Changes to an antibody Fv modeled against the ribonuclease P protein component from Eubacteriales

Target sequence: MNSSETLKLNKDFKRLYYRGKCAVSHTVVIYVQKNRTGRNRIGLTCGKAVGKAFLRNRAKRLMRESYRTLSPDIKKGYDIVIIARSAIREKKCGDVLKDLRFAMGKLDMLL

Starting Fv, numbered sequentially along each chain: VH: EVKLQESGAELVKPGASVKLSCKASGYTSRLPPADWVKQRPGQGLEWIGNIDSILGGINYNEKFKNKATLTVDTSSSTAYMQLSSLTSDDSAVYYCAREGPLSPDYNGNGLAFWGQGTSVTVSS VL: DIVMTQSQKFMSTSVGDRVSITCKASQNIDNYLSWYQQKPGKSPKPLIYWASSRHTGVPDRFTGSRSGTDFTLTISNVQSEDLADYFCEQVYDVYSTFGAGTKLELK

Here is the predicted structure of the unmutated complex.
């Protein structure tokens, strides 16, 4: 993902946590909010509860790959934050993709 | 700004239980306090455990798993810790704390937000 | 458990000096170490994360560094408000552990 497709500022993450729509799945939580750019901006993160640092890094890679795969099917013009849950450390990319699709569907984010 | 407000000081008898609270306020009230830390007078810090009903389950330090019970009420943005079967060793200041903002580069920022601490004194 | 050792419990310094506080991990924790400052009667204040990154609002005179499992908090040009307890914490594992702390005192 290039820098124009990435949420970079703490204020953007805070806005989504406070005002965004939220959906929960087994491996991920997502927050979404319509923006005014016509493009999607994505932020990926996880907390310490996911596991040791290498597992946290693995979780971010799984979410990044799953988002890349799903992104053609996602509505445009949204800021999106994807947050790993602890269950992700026991899962593979296909599991995370399934959960991300489920969560996006709950928020009416699929084309 | 995230603020963590802890409950007031407790004076309790040995064998009793006490329930401490930590209320999060600010624009991110959906993310309750995550961590609890013990500090005995003049001593260092001991991590007790964390709770996150949205992002992950409950994790306890093995030393505290039979002493502390962590719960959360997401509707009030309040986390709770119950300490049971109190002894003089449990006399300490107890902090609630939370990891720093989950940002694009986050991978373990430590505890960025701390409550003011709750003093628990166990005396006969 | 990952043991974090701060070998010096007390360090004496003077205003304007440069002081280094050390913390050693019992195993490799990569750069997943945080530093905290705590003044009497106050809650800890975050200083450094990821071994060397300053939290917002922390003065430039605070720097963190790593060499293998040895971590150092360096305070250059010590000010009187820097006299406090300093703790390290590993955040490599889910089960965090803290160093015992180092008290920085004025000579």
């Amino acid at each position: 993902m290039n820098s124009s497709e990435t949420l970079k500022l703490n204020k953007d993450f805070k806005r989504l946590y406070y005002r965004g729509k939220c959906a929960v799945s087994h491996t991920v939580v997502i927050y979404v909010q319509k923006n005014r750019t016509g493009r999607n901006r994505i932020g990926l993160t996880c907390g310490k509860a996911v596991g040791k640092a290498f597992l946290r890094n693995r979780a971010k890679r799984l979410m990044r790959e799953s988002y890349r795969t799903l992104s053609p099917d996602i509505k445009k013009g949204y800021d999106i934050v994807i947050i790993a849950r602890s269950a992700i450390r026991e899962k593979k990319c296909g599991d995370v993709l399934k959960d991300l699709r489920f969560a996006m569907g709950k928020l009416d984010m699929l084309l | 700004e995230v603020k963590l407000q802890e409950s007031g000081a407790e004076l309790v008898k040995p064998g009793a239980s006490v329930k401490l609270s930590c209320k999060a306020s600010g624009y991110t009230s959906r993310l309750p306090p995550a961590d609890w830390v013990k500090q005995r007078p003049g001593q260092g810090l001991e991590w007790i455990g964390n709770i996150d009903s949205i992002l992950g389950g409950i994790n306890y330090n093995e030393k505290f798993k039979n002493k502390a019970t962590l719960t959360v009420d997401t509707s009030s943005s309040t986390a709770y810790m119950q300490l049971s079967s109190l002894t003089s060793d449990d006399s300490a200041v107890y902090y609630c704390a939370r990891e720093g903002p989950l940002s694009p580069d986050y991978n373990g920022n430590g505890l960025a937000f701390w409550g003011q601490g709750t003093s628990v004194t166990v005396s006969s | 458990d990952i043991v974090m050792t701060q070998s010096q419990k007390f360090m004496s310094t003077s205003v304007g000096d440069r002081v280094s506080i050390t913390c050693k991990a019992s195993q490799n924790i990569d750069n997943y170490l945080s530093w905290y400052q705590q003044k009497p009667g106050k809650s800890p204040k975050p200083l450094i994360y990821w071994a060397s990154s300053r939290h917002t609002g922390v003065p430039d005179r605070f720097t963190g560094s790593r060499s293998g499992t040895d971590f150092t908090l360096t305070i250059s040009n010590v000010q009187s408000e820097d006299l406090a307890d300093y703790f390290c914490e590993q955040v490599y594992d889910v089960y965090s552990t803290f160093g015992a702390g180092t008290k920085l005192e004025l000579k």

All structures and binding outcomes described here are computational predictions, and none has been tested by experiment.

(1) Phenylalanine in place of heavy-chain Asn107, in CDR-H3, underperformed the starting design in silico. The asparagine had hydrogen-bonded to Arg56 and Asn57 on a target helix. A phenyl ring can neither donate nor accept such bonds, which may explain the result, although the variant could not be placed reliably on the target.

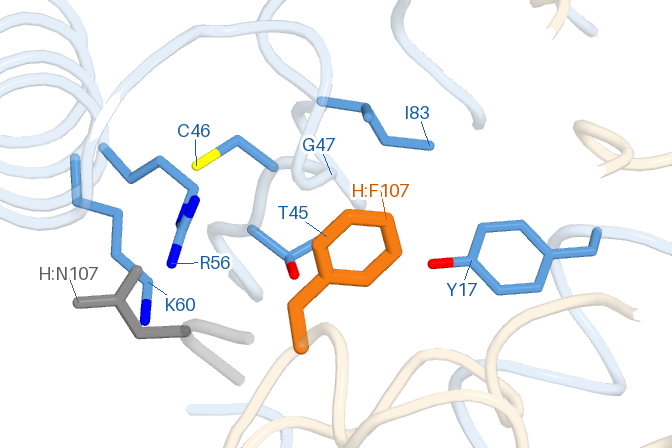
Heavy-chain Asn107 (gray) and its phenylalanine replacement (orange), overlaid on the earlier pose near target Cys46, Arg56 and Lys60 (blue). In every panel, a dashed line is a polar contact in that particular model; the description keeps to bonds found in a majority of the models.

(2) Tyrosine in place of light-chain Ser96, in CDR-L3, was disfavored by the calculation. The small serine had formed a hydrogen bond with target Lys48. Tyrosine retains a hydroxyl but carries it on a large ring, for which there may have been too little room. The resulting binding mode was uncertain.

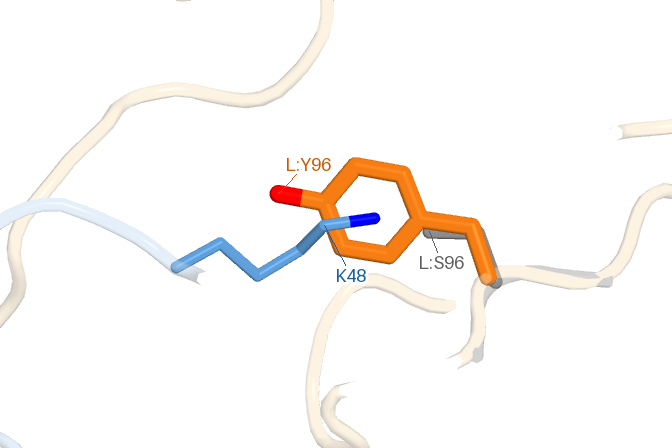
Tyrosine in place of light-chain Ser96, overlaid on the earlier pose beside target Lys48.

(3) Serine in place of heavy-chain Pro104, together with phenylalanine in place of heavy-chain Asn107, gave a poorer predicted binder. The proline, in CDR-H3, had rested against target Leu7, Lys8 and Phe13, and serine offers less nonpolar surface. No dependable pose emerged, and since the phenylalanine was unfavorable alone, the serine's share could not be judged.

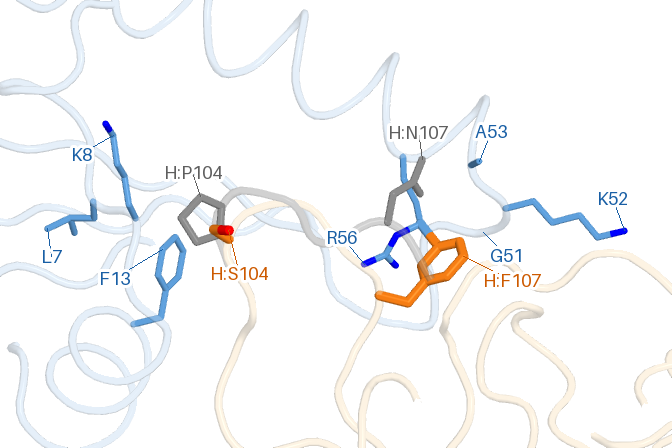
Serine at heavy-chain 104 and phenylalanine at heavy-chain 107, with target residues including Lys8, Phe13 and Arg56.

(4) Glutamine in place of light-chain Tyr32, in CDR-L1, was inferior by the score. The tyrosine had both packed against target Ala53 and hydrogen-bonded to target Asn57. Glutamine can form hydrogen bonds but lacks the broad, rigid ring that probably suited this helical surface. Its own contacts could not be established.

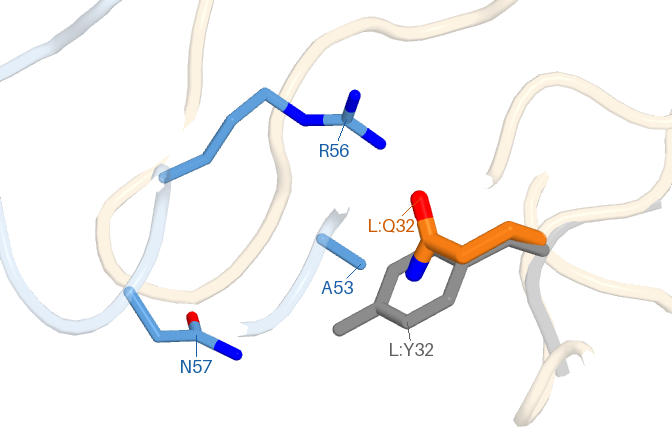
Glutamine in place of light-chain Tyr32, overlaid on the earlier pose near target Ala53, Arg56 and Asn57.

(5) Tyrosine in place of heavy-chain Gly108, in CDR-H3, was predicted to be damaging. The glycine had only grazed target Arg56, and the variant's placement was unreliable, so the contacts gave no explanation. The loop may have needed glycine's small size or backbone freedom.

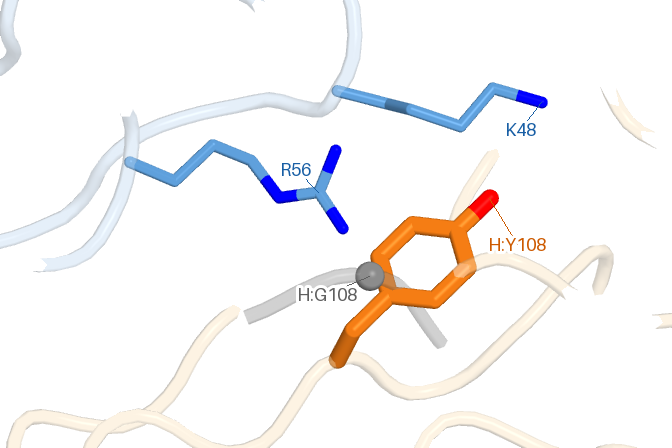
Tyrosine in place of heavy-chain Gly108, with target Lys48 and Arg56.

(6) Lysine in place of light-chain Tyr32 underperformed in silico. Like glutamine, it removed the ring that had met target Ala53 and the hydroxyl suited to target Asn57, and it left the pose in doubt. It also brought positive charge to a helix bearing target Arg56, a possible further cost.

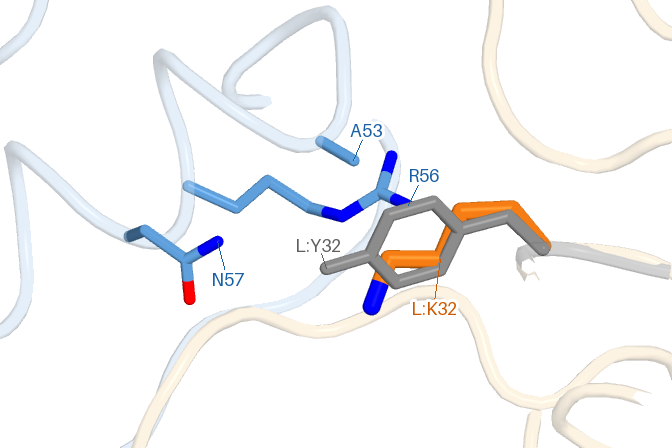
Lysine in place of light-chain Tyr32, overlaid on the earlier pose near target Ala53, Arg56 and Asn57.

(7) Phenylalanine in place of both heavy-chain Tyr27, in CDR-H1, and heavy-chain Asn107 was disfavored, and the starting design remained the best design so far. The tyrosine had lain against target Lys14 and Tyr18, packing that phenylalanine could in principle preserve. The complex was not modeled with confidence, however, and the change at heavy-chain 107 could have accounted for the decline by itself.

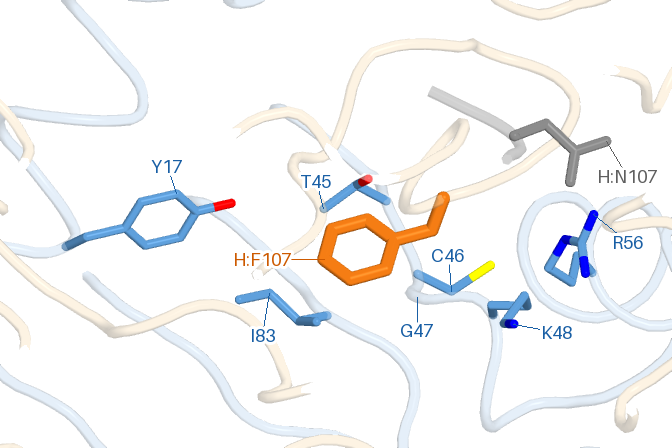
Phenylalanine in place of heavy-chain Asn107, overlaid on the earlier pose near target Cys46, Lys48 and Arg56.

(8) Aspartate in place of heavy-chain Gly100, in CDR-H3, was superior by the score and was carried forward. Neither residue touched the target consistently. Elsewhere, the backbones of heavy-chain Gly26 and Tyr27 gained hydrogen bonds to target Tyr18 and Tyr17, respectively, and heavy-chain Pro104 met target Asn10, while heavy-chain Tyr106 lost its backbone bond to target Lys60. The benefit may have been indirect, arising from loop shape or from added negative charge near a basic protein.

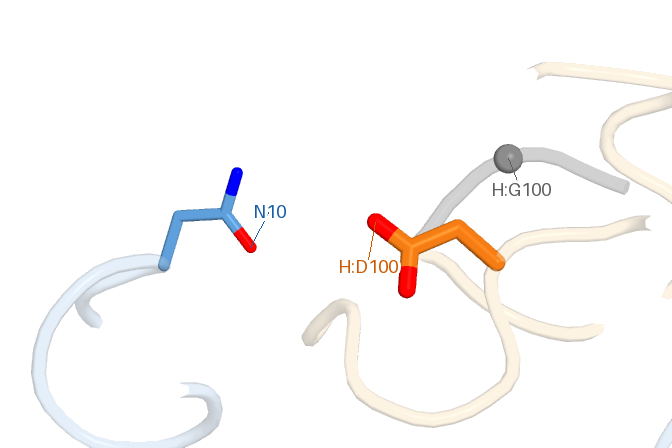
Aspartate in place of heavy-chain Gly100, with target Asn10.

(9) Asparagine in place of heavy-chain Ser103, in CDR-H3, with glutamine in place of light-chain Glu89, in CDR-L3, was a poorer predicted binder than design 8. The serine had only brushed target Asn10, Phe13 and Thr45, whereas the glutamate had formed a salt bridge with target Lys48. Neutralizing that charge was a plausible cause, but the changes were not separated and the new pose was uncertain.

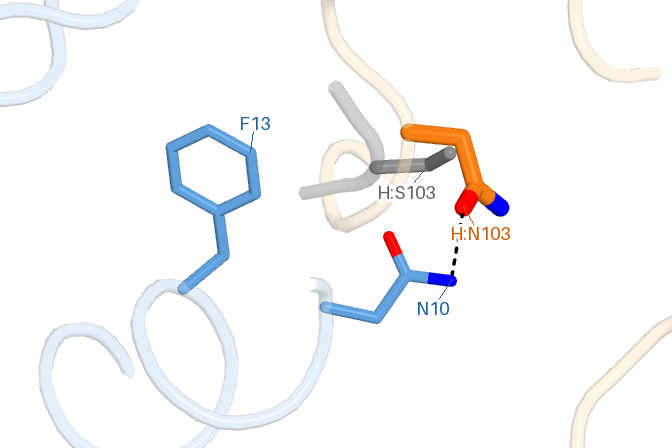
Asparagine in place of heavy-chain Ser103, with target Asn10 and Phe13.

(10) Phenylalanine in place of heavy-chain Leu102, in CDR-H3, outperformed design 8 in silico and was retained. Leucine had packed against target Tyr17 alone; phenylalanine reached target Phe13, Tyr17, Tyr31 and Ile83. The larger ring apparently filled this hydrophobic patch between helix and strands more completely. Light-chain Tyr92 also gained packing against target Lys52. The improvement came despite lost hydrogen bonds from heavy-chain Gly26 to target Tyr18 and from light-chain Ser96 to target Lys48.

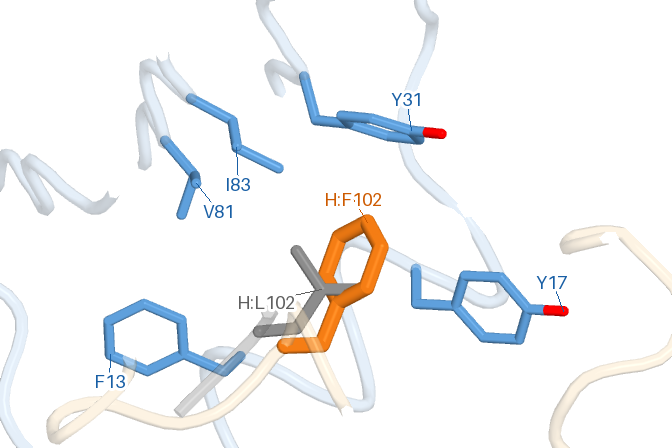
Phenylalanine in place of heavy-chain Leu102, with target Phe13, Tyr17, Tyr31, Val81 and Ile83.

(11) Phenylalanine in place of heavy-chain Ser103 and valine in place of heavy-chain Tyr106, both in CDR-H3, were together inferior to design 10 by the score. The phenylalanine made no closer contact than serine had. The tyrosine had covered target Thr45, Cys46 and Gly47 and shared a backbone hydrogen bond with Cys46, whereas the shorter valine only skimmed that region. Target Tyr17 also lost heavy-chain Tyr27 and Ser29 as partners, while gaining heavy-chain Pro101. Loss of the tyrosine's packing was a likely, though unisolated, cause.

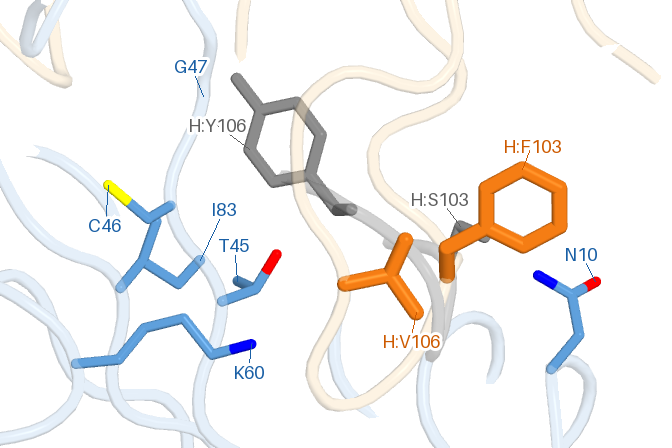
Phenylalanine at heavy-chain 103 and valine at heavy-chain 106, with target residues including Asn10, Thr45, Cys46 and Gly47.

(12) Phenylalanine in place of heavy-chain Asn107, now introduced into design 10, was strongly disfavored by the calculation. Here the asparagine had made a backbone hydrogen bond with target Cys46 as well as its bonds to target Arg56 and Asn57. The variant again lacked a trustworthy pose, consistent with a polar site ill suited to a bulky hydrophobic ring.

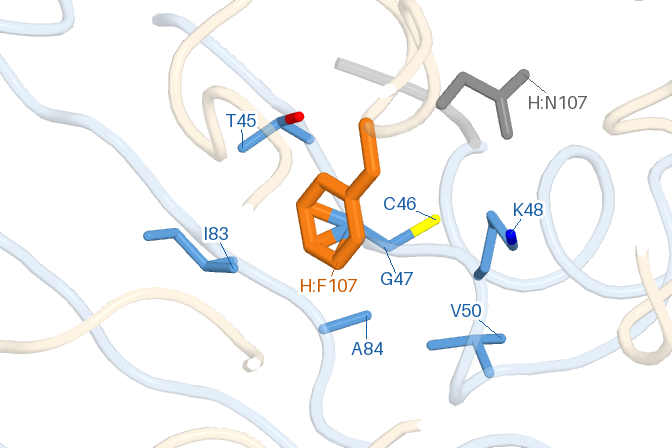
Phenylalanine in place of heavy-chain Asn107, with target residues including Thr45, Cys46, Gly47 and Lys48.

(13) Glutamate in place of heavy-chain Ile54, in CDR-H2, with serine in place of heavy-chain Asn107, underperformed in silico. The glutamate kept the backbone hydrogen bond to target Arg85 and packed against that residue, without forming a salt bridge. Serine lost the asparagine's bonds to target Cys46, Arg56 and Asn57, suggesting that polarity without sufficient reach was inadequate. Heavy-chain Tyr27 also lost its hold on target Lys14 and Tyr17, although new contacts appeared elsewhere. Neither change could be blamed alone.

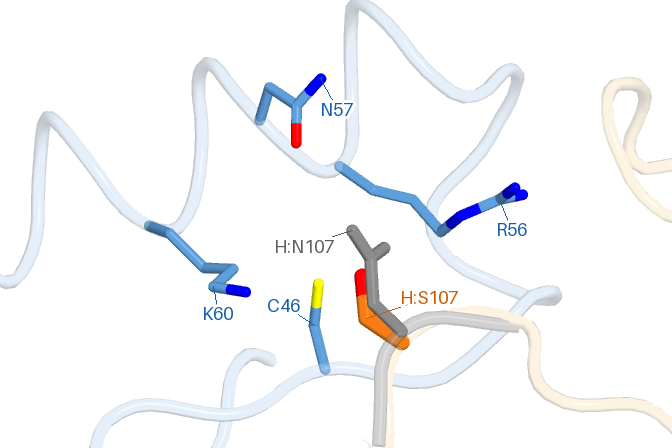
Serine in place of heavy-chain Asn107, with target Cys46, Arg56, Asn57 and Lys60.

(14) Asparagine in place of heavy-chain Gly26, in CDR-H1, with histidine in place of light-chain Tyr92, in CDR-L3, was predicted to be tolerated, about matching design 10, which remained the best design so far. Heavy-chain 26 made no lasting contact before or after. Histidine lost the packing against target Ala53 but kept that against Lys52, along with the backbone bonds to target Ala53 and Arg56. Heavy-chain Asp100 gained a salt bridge with target Lys14, and light-chain Ser96 regained target Lys48, perhaps offsetting CDR-H1 contacts lost at target Lys14 and Tyr17.

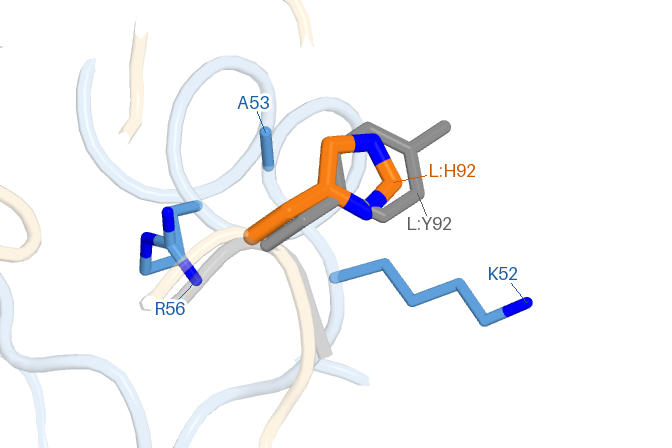
Histidine in place of light-chain Tyr92, with target Lys52, Ala53 and Arg56.

(15) Lysine in place of light-chain Tyr32, with aspartate in place of light-chain Tyr92, gave a much poorer predicted binder. Both tyrosines had packed against target Ala53, and the second had also contacted target Lys52 and Arg56. No reliable pose was obtained. Exchanging both rings for charged groups probably stripped the packing from this region, but the lysine had been unfavorable alone and the aspartate's own effect remained unknown.

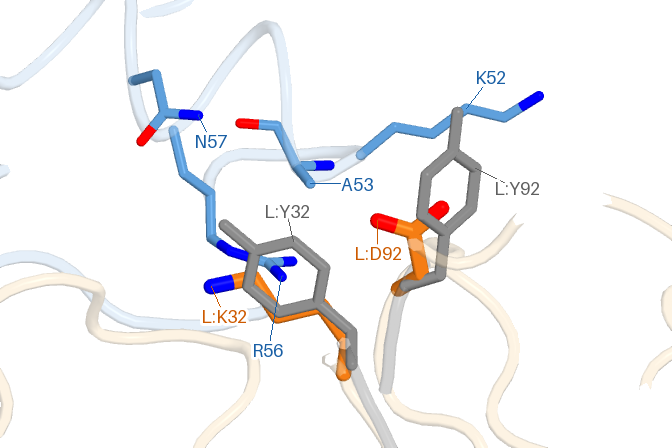
Lysine at light-chain 32 and aspartate at light-chain 92, overlaid on the earlier pose near target Lys52, Ala53, Arg56 and Asn57.

(16) Leucine in place of both heavy-chain Ile54, in CDR-H2, and heavy-chain Pro101, in CDR-H3, outperformed design 10 by a wide margin in silico, and both changes were kept. Heavy-chain Leu54 preserved the backbone bond to target Arg85 and added packing against Val29 on a target strand. The proline had only grazed target Thr45 and Ile83, whereas heavy-chain Leu101 made a backbone hydrogen bond to Thr45, possibly because replacing proline frees an amide NH and relaxes the backbone. Heavy-chain Glu1 and Val2 engaged target Tyr18 and Tyr17, respectively, as several CDR-H1 contacts were lost. The gain could not be divided between the two changes.

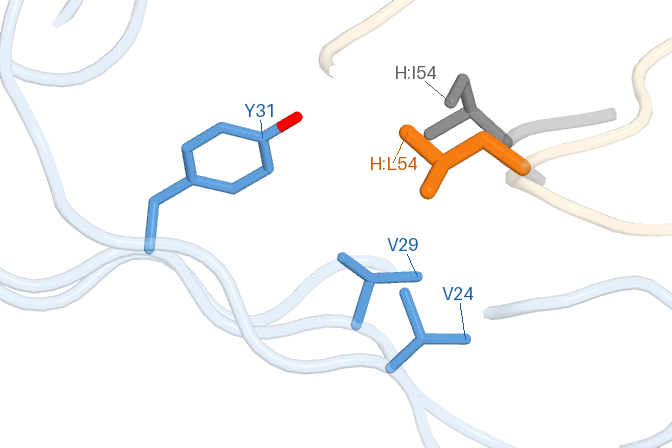
Leucine in place of heavy-chain Ile54, with target Val24, Val29 and Tyr31.

(17) Serine in place of heavy-chain Pro104 was predicted to be damaging relative to design 16. Proline had packed against target Lys8, Asn10 and Phe13, and serine retained only Phe13. Among other losses, the backbone bond between heavy-chain Gly108 and target Cys46 disappeared. The proline ring therefore seemed both to supply contact surface and to hold CDR-H3 in shape.

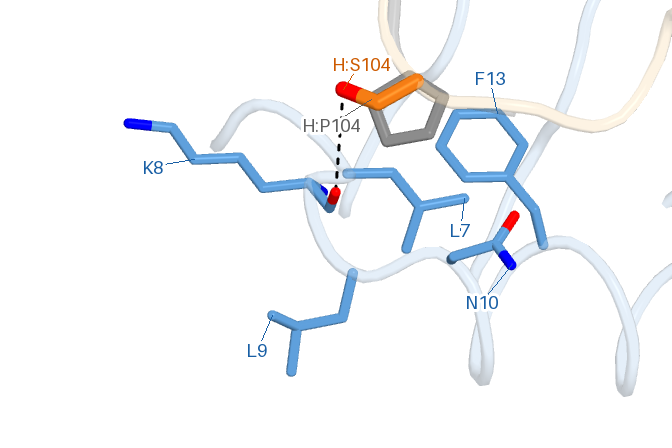
Serine in place of heavy-chain Pro104, with target Leu7, Lys8, Leu9, Asn10 and Phe13.

Design 16 was the best overall, a far better predicted binder than the starting design, with a confidently modeled interface. It carried four heavy-chain changes: Leu54, Asp100, Leu101 and Phe102.

Final sequence: VH: EVKLQESGAELVKPGASVKLSCKASGYTSRLPPADWVKQRPGQGLEWIGNIDSLLGGINYNEKFKNKATLTVDTSSSTAYMQLSSLTSDDSAVYYCAREDLFSPDYNGNGLAFWGQGTSVTVSS VL: DIVMTQSQKFMSTSVGDRVSITCKASQNIDNYLSWYQQKPGKSPKPLIYWASSRHTGVPDRFTGSRSGTDFTLTISNVQSEDLADYFCEQVYDVYSTFGAGTKLELK

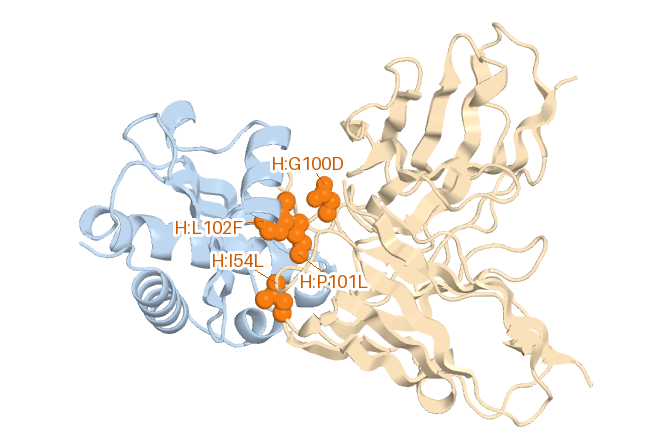
The whole final complex, with the target in pale blue, the binder in pale orange and side chains that differ from the start as orange spheres.

The predictions favored hydrophobic packing on one part of this target and well-placed polar groups on another. Heavy-chain 102 was best served by an aromatic ring against target Phe13, Tyr17, Tyr31 and Ile83, and heavy-chain 104 by proline. The two leucines were favored as a pair, with heavy-chain 54 against target Val29 and heavy-chain 101 bonding through its backbone to target Thr45. Aspartate was favored at heavy-chain 100, and in the final model it formed a salt bridge with target Lys14.

Around target Cys46, Ala53, Arg56 and Asn57, the calculations preferred asparagine at heavy-chain 107 and tyrosine at light-chain 32. Less directly, they supported keeping tyrosine at heavy-chain 106, a ring at light-chain 92 and glutamate at light-chain 89. They argued against bulky aromatic residues at heavy-chain 107 and 108 and light-chain 96, against glutamine or lysine at light-chain 32, and against serine at heavy-chain 104.